Changing a minibinder against the ribonuclease P protein

The starting design was an 84-residue minibinder that laid its first two helices, and the loop between them, against the ribonuclease P protein component from Parachlamydiaceae. Nothing here was measured: every structure and outcome is a computed prediction.

Target sequence: MRLRTRRQYQRMAHGSRRYVGQWIIVDIRSSKEPTSRLGITVTRKFGKAHDRNRFKRVVREAFRLSYQQFPGSFLLVVKPRTLAHQASSLDIQKELFSLIEKAFSDQLKSNQV

Starting binder sequence: PSLEILLEDLRDMVKQTYELEEFVEIEQFLEDYEDFIEGVEPFSKEVSEKILKKLKKIENWSELQEASPEFLEIFEEFVKKANQ

In silico complex, binder last:
Amino acid sequence: MRLRTRRQYQRMAHGSRRYVGQWIIVDIRSSKEPTSRLGITVTRKFGKAHDRNRFKRVVREAFRLSYQQFPGSFLLVVKPRTLAHQASSLDIQKELFSLIEKAFSDQLKSNQV
Amino acid sequence: PSLEILLEDLRDMVKQTYELEEFVEIEQFLEDYEDFIEGVEPFSKEVSEKILKKLKKIENWSELQEASPEFLEIFEEFVKKANQ
């Protein structure tokens, strides 16, 4: 039996914080695994099947090109905002990195208390 | 979306299935293929159902990677016939 439930995605994001960019919303949690992991949630409200698949492909490419430069390992769940239809892979890559840096900074502040 | 756009989408999905497996849950790619199948249905319910039946039998990454070129072959053949 295949494990294809929304519960698995929700469990992945448990304990995450939400970061809102211009094109994407990312739920971010630090991870102890050696490599960051990516989830993507796109509903039918965002668009038709090909629009949803294109967004996912763009996000996956942005992740592939940037994950080795992250300041640590993270679990990411990415959702599109309305403007995401206009975003390039580079736009998403820059914003994803920016939101990761903010999450890392927030974690450092938590640890200082 | 045209059949050619859907074909380009499928080629990219097959490429990413091989490139990203260790970073992404298999469920993410299964959803991709289901969304693709949804986009094909208006053009051919027969092709859509043929690919869906094969997709439903997939239980792991090895099976998905093995099947994804078959999805491409099926859809490429359909697109060729539709252009005749």
């Amino acid at each position: 039996m295949r494990l294809r439930t929304r519960r698995q995605y929700q469990r992945m994001a448990h304990g995450s914080r939400r970061y809102v960019g211009q094109w994407i919303i990312v739920d971010i949690r630090s991870s102890k695994e050696p490599t960051s992991r990516l989830g993507i949630t796109v509903t039918r409200k965002f668009g038709k099947a090909h629009d949803r698949n294109r967004f996912k492909r763009v996000v996956r490419e942005a992740f592939r090109l940037s994950y080795q430069q992250f300041p640590g390992s993270f679990l990411l769940v990415v959702k599109p905002r309305t403007l995401a239809h206009q975003a390039s892979s580079l736009d998403i890559q820059k914003e994803l990195f920016s939101l990761i840096e903010k999450a890392f900074s927030d974690q450092l502040k938590s640890n200082q208390v | 979306p045209s059949l050619e756009i859907l074909l380009e989408d499928l080629r990219d999905m097959v490429k990413q299935t091989y490139e990203l497996e260790e970073f992404v849950e298999i469920e993410q790619f299964l959803e991709d293929y289901e969304d693709f199948i949804e986009g094909v249905e208006p053009f051919s319910k027969e092709v859509s159902e043929k690919i869906l039946k094969k997709l439903k039998k997939i239980e792991n990454w090895s099976e998905l990677q093995e099947a994804s070129p078959e999805f491409l072959e099926i859809f490429e053949e359909f697109v060729k016939k539709a252009n005749q």

The target offered a face rich in positive charge. The binder's first helix ran past target R57, R60 and R64, its loop met the strand carrying target R37 and L38, and its second helix lay along target A49, R52, N53 and K56. Each trial changed the current lead, the best design up to that point, and was compared with it.

Trial 1 made D35→N in the binder's second helix, where the aspartate formed salt bridges with target R52 and K56. The substitution greatly reduced predicted affinity. No reliable bound arrangement emerged, so there were no new contacts to read. Asparagine keeps roughly the shape of aspartate without its charge, a loss that may have mattered in this particular sequence.

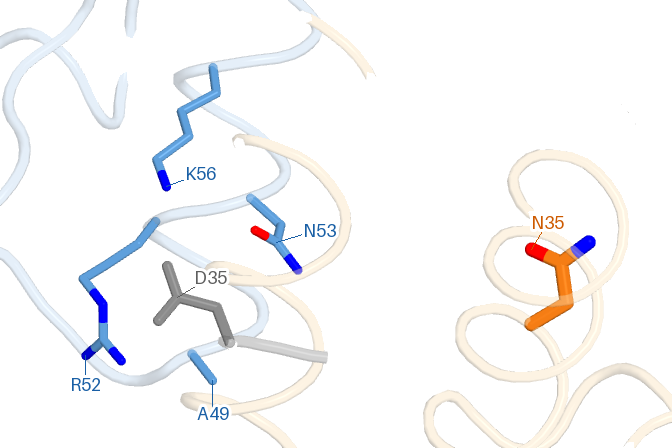
D35→N laid onto the earlier pose near target A49, R52, N53 and K56, with the old side chain gray, the new one orange and target residues blue. Each close-up shows one of several predicted models, with close polar atoms joined by dashes; some don't hold up in repeat predictions, and the text doesn't count them.

Trial 2 made F23→L in the binder's loop. The phenylalanine nestled against target T35, F63 and Y67, while its backbone hydrogen-bonded to that of target L38. The variant was predicted to underperform the current lead by a wide margin, and its placement was uncertain. Leucine is hydrophobic too, but probably could not replace a broad, flat ring among aromatic neighbours.

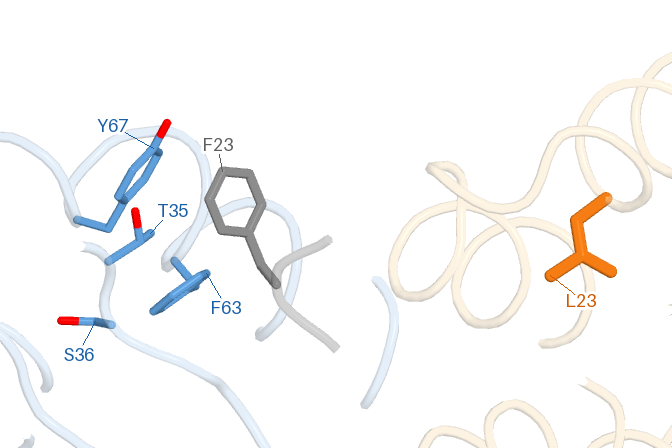
F23→L laid onto the earlier pose, with target T35, S36, F63 and Y67.

Trial 3 made F29→Q in the second helix, replacing a ring that rested against target R60. I'd call this a heavy loss for predicted binding. The variant found no convincing position on the target. A flexible, polar glutamine may have been a poor substitute for an aromatic surface supporting the arginine.

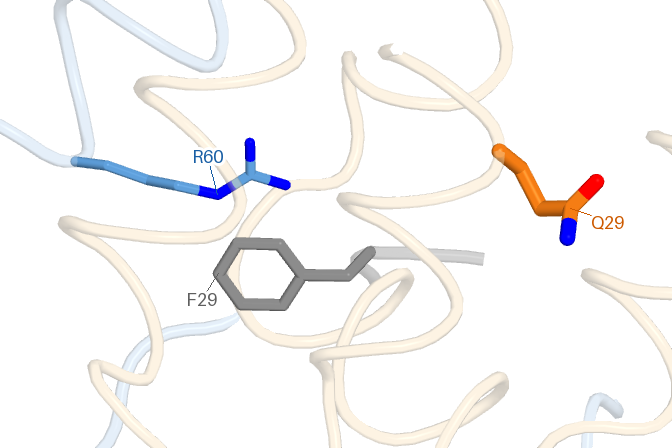
F29→Q laid onto the earlier pose beside target R60.

Trial 4 made T17→V in the first helix, at a position with no lasting target contact. The change strengthened modelled binding and was carried forward. Valine made no lasting contact either, but neighbouring binder Q16 gained a hydrogen bond to target R60. Swapping a hydroxyl for a methyl may have improved the binder's own packing and helped position that neighbour.

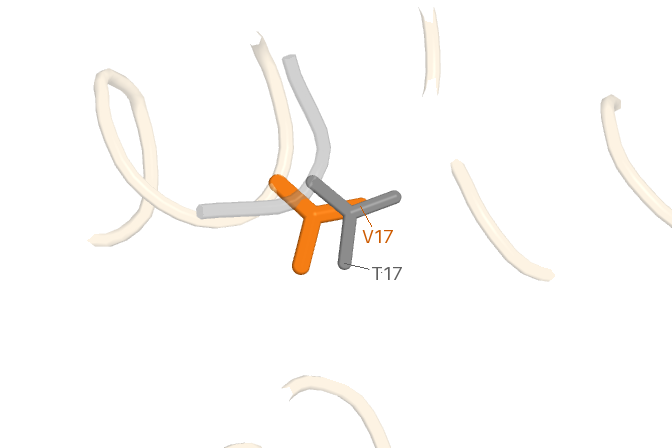
T17→V, with no target residue close enough to be drawn.

Trial 5 made F36→K in the second helix, where the phenylalanine only grazed target N53. Predicted binding showed a large decrease, and the complex could not be modelled with confidence. So faint a contact does not explain the result; perhaps the ring supported the binder's fold in a way that charged lysine could not.

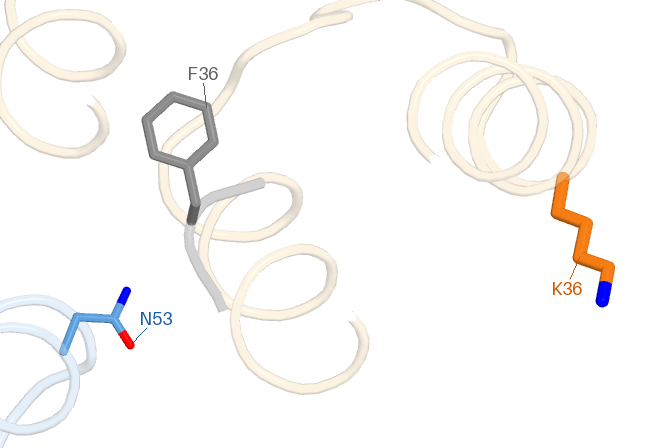
F36→K laid onto the earlier pose beside target N53.

Trial 6 made Q28→N in the second helix. The glutamine lay against target Y9 and G39 and hydrogen-bonded to Y9 and the backbone of target I40. The substitution sharply reduced computed affinity, leaving no dependable pose. Asparagine carries the same amide on a chain one carbon shorter, so it probably fell short of those partners.

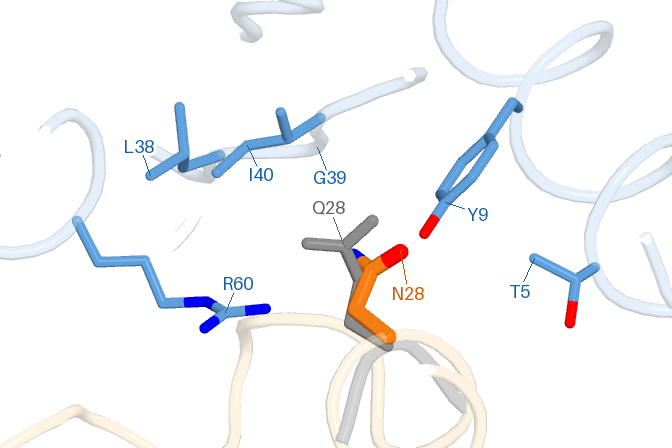
Q28→N laid onto the earlier pose among target residues including Y9, G39 and I40.

Trial 7 made E38→H in the second helix, where the glutamate formed a salt bridge with target R44. In prediction, the variant fell far behind the current lead and had no well-defined placement. Histidine is mostly uncharged at neutral pH and presumably lost the attraction to this basic patch.

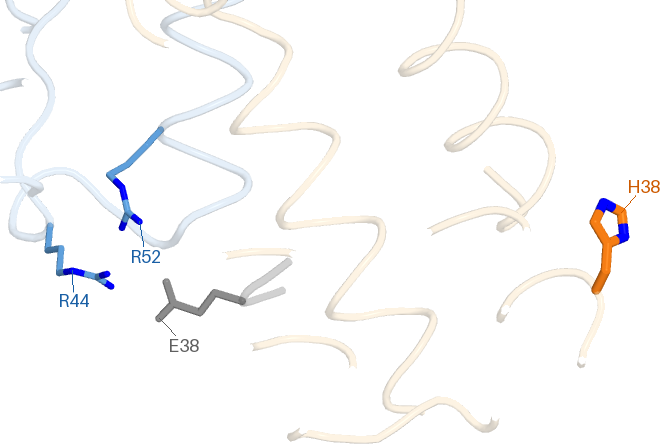
E38→H laid onto the earlier pose, with target R44 and R52.

Trial 8 made D35→N on the current lead, whose aspartate paired with target R52 and K56 as before. I'd call it a big winner for predicted binding, and it was kept. The asparagine sat against target A49 and N53 and hydrogen-bonded to R52 and N53. Binder D32 also gained packing and a backbone hydrogen bond with target N53, and binder K15 no longer lay near the like charge of target R64. An amide can both donate and accept hydrogen bonds, which may have suited this spot. Only T17→V separated this variant from that of trial 1, so the effect apparently depended on the surrounding sequence, though the contacts do not show how.

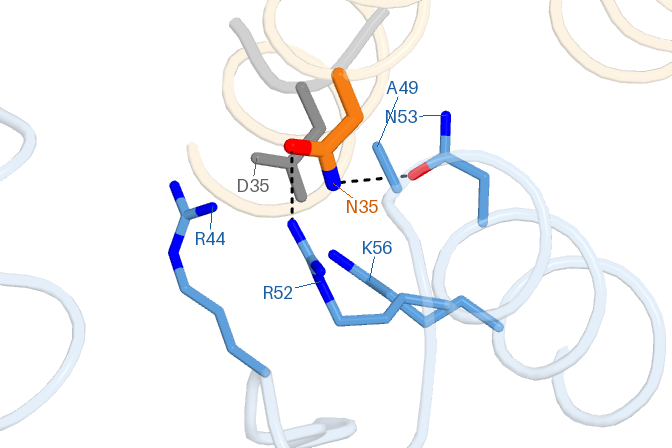
D35→N with target R44, A49, R52, N53 and K56.

Trial 9 made G39→V in the second helix, where glycine had no persistent contact with the target. The change strengthened predicted binding and joined T17→V + D35→N in the current lead. Valine settled against target A49 and H50. It likely filled space that glycine left empty, and may also have made the helix less flexible.

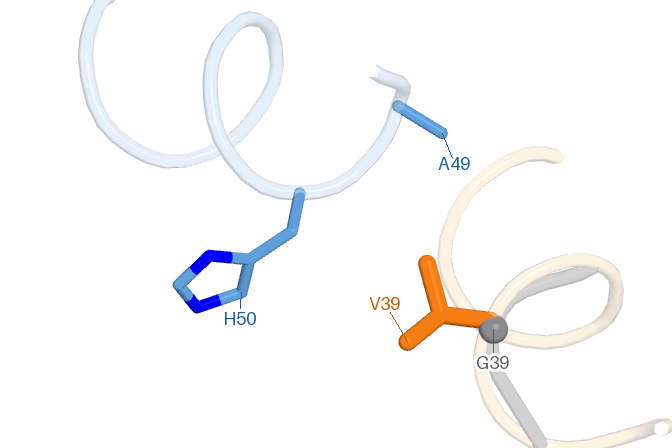
G39→V with target A49 and H50.

Trial 10 made E34→Q in the second helix, where the glutamate lay along target R2 and formed a salt bridge with it. Computed binding showed essentially no change, so the current lead stood. Glutamine kept no regular target contact, suggesting that this pairing near the target's chain end contributed little.

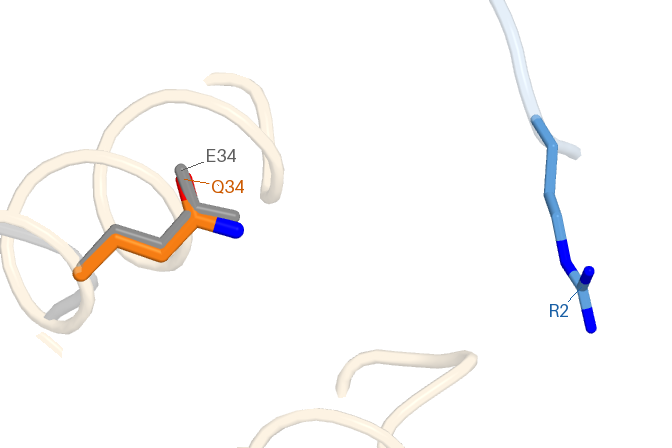
E34→Q beside target R2.

Trial 11 made E25→D in the loop, at a salt bridge with target R37. The substitution was about neutral for predicted affinity and was not kept. Aspartate preserved the bridge, so either length of acid seemed to serve. Nearby, binder Q28 traded its hydrogen bond to the target's I40 backbone for bonds to the L38 backbone and R60.

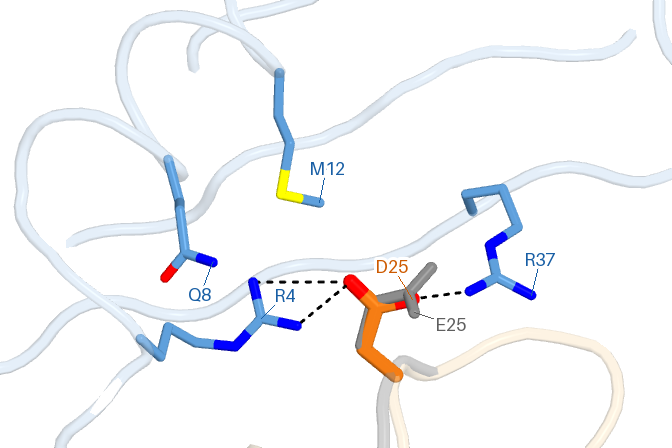
E25→D with target R4, Q8, M12 and R37.

Trial 12 made D32→L in the second helix. The aspartate formed salt bridges with target K56 and R60, pressed against N53 and K56, and hydrogen-bonded to N53 through its own backbone. The variant was predicted to underperform the current lead badly. Leucine kept that backbone bond and touched the same target residues, but lost the bridges. Binder Q28 lost a backbone hydrogen bond to target K56, while binder D12 gained a salt bridge with target R57. Hydrophobic packing apparently could not replace a negative charge between basic side chains.

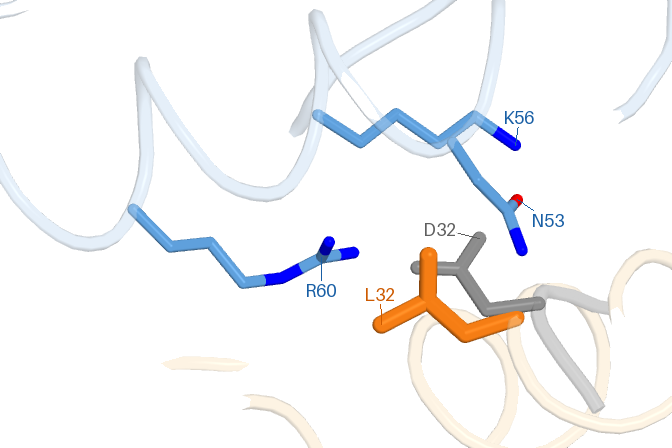
D32→L with target N53, K56 and R60.

Trial 13 made E31→Q one position earlier, where the glutamate also had a salt bridge with target K56. I'd call this neutral for predicted binding, and the current lead stayed. Glutamine only brushed the lysine. Binder D32 may already have supplied the countercharge that target K56 needed.

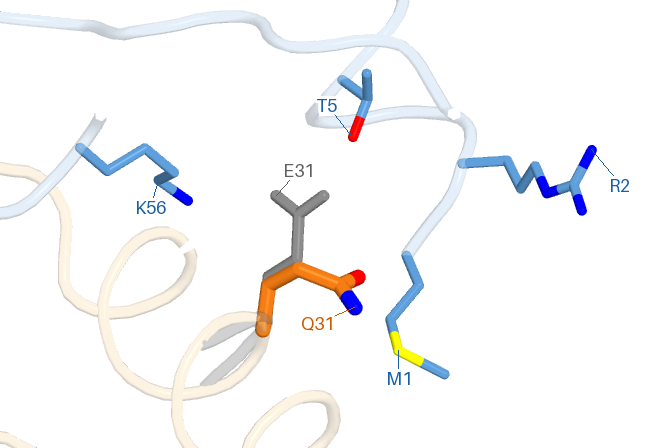
E31→Q with target M1, R2, T5 and K56.

Trial 14 made D32→W, replacing the aspartate that contacted target N53 and bridged to K56 and R60. The change weakened modelled binding. Tryptophan leaned on target N53 and K56, kept the backbone hydrogen bond and added a bond to the N53 backbone, but formed no salt bridges. Binder Q28 and D12 changed contacts as in trial 12, binder D9 stopped packing against target R57, and binder E19 no longer sat near the like charge of target E61. The added hydrogen bond may explain why the loss was milder than with leucine, but both results pointed to a need for the charge.

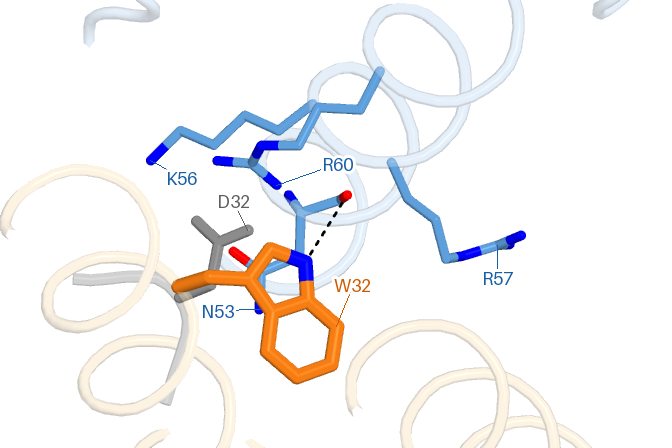
D32→W with target N53, K56, R57 and R60.

Trial 15 made F23→D in the loop, where the ring met target T35, F63 and Y67. Predicted binding decreased steeply. The backbone hydrogen bond with target L38 survived, but the side-chain packing vanished. Binder V39 also lost touch with target A49, while binder M13 came against target R57. Together with the leucine result, this suggested that the site needed the ring itself, beyond backbone pairing.

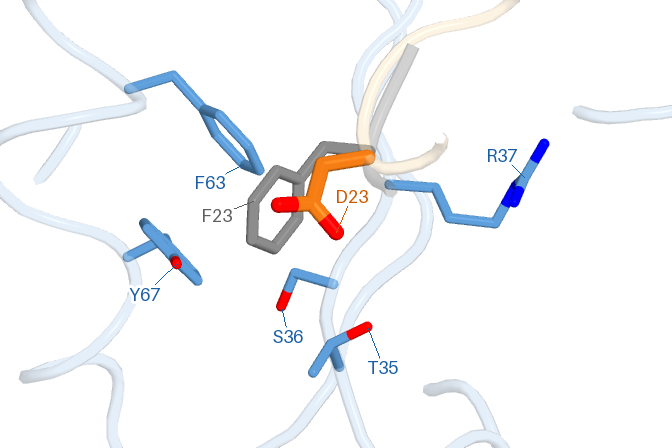
F23→D with target T35, S36, R37, F63 and Y67.

Trial 16 made D12→W in the first helix, where the aspartate had only a glancing contact with target R57 in the current lead. The substitution left predicted affinity about the same and was not adopted. Tryptophan spread across target R57 and E61, but covering these charged, probably exposed side chains seemed to bring no net benefit.

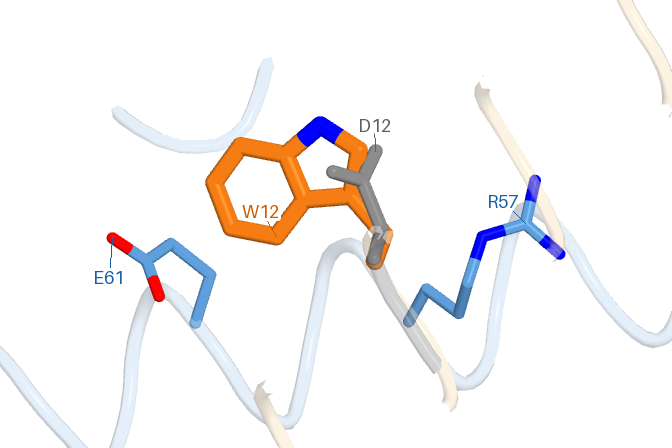
D12→W with target R57 and E61.

The best design overall carried T17→V + D35→N + G39→V. It was predicted to bind far better than the starting design, with a confidently modelled interface.

Final binder sequence: PSLEILLEDLRDMVKQVYELEEFVEIEQFLEDYENFIEVVEPFSKEVSEKILKKLKKIENWSELQEASPEFLEIFEEFVKKANQ

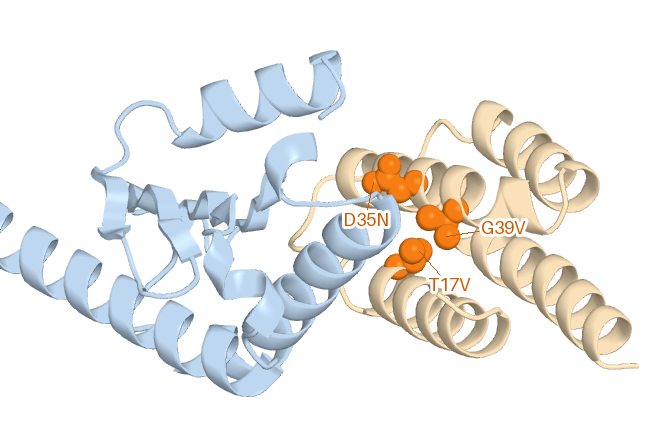
The whole final complex, with the target pale blue, the binder pale orange and the side chains that differ from the start as orange spheres.

For this target, the predictions favored an aromatic ring at binder position 23 against target T35, F63 and Y67, and another at 29 against target R60. They favored glutamine's full reach at 28, toward target Y9 and I40, and an acid at 32, between target K56 and R60. Around these positions, they preferred valine at 17, a small hydrophobic side chain at 39 beside target A49 and H50, and asparagine at 35, though only once V17 was present.

The predictions argued against shortening binder Q28, making D32 hydrophobic or removing the rings of F23, F29 or F36, even though the last hardly met the target. Histidine at binder position 38 was also disfavored, although E38 was not among the final design's contacts. Binder positions 12, 25, 31 and 34 tolerated the changes tried without gaining from them. Even on so basic a surface, the predicted value of an acid depended on exactly where it sat.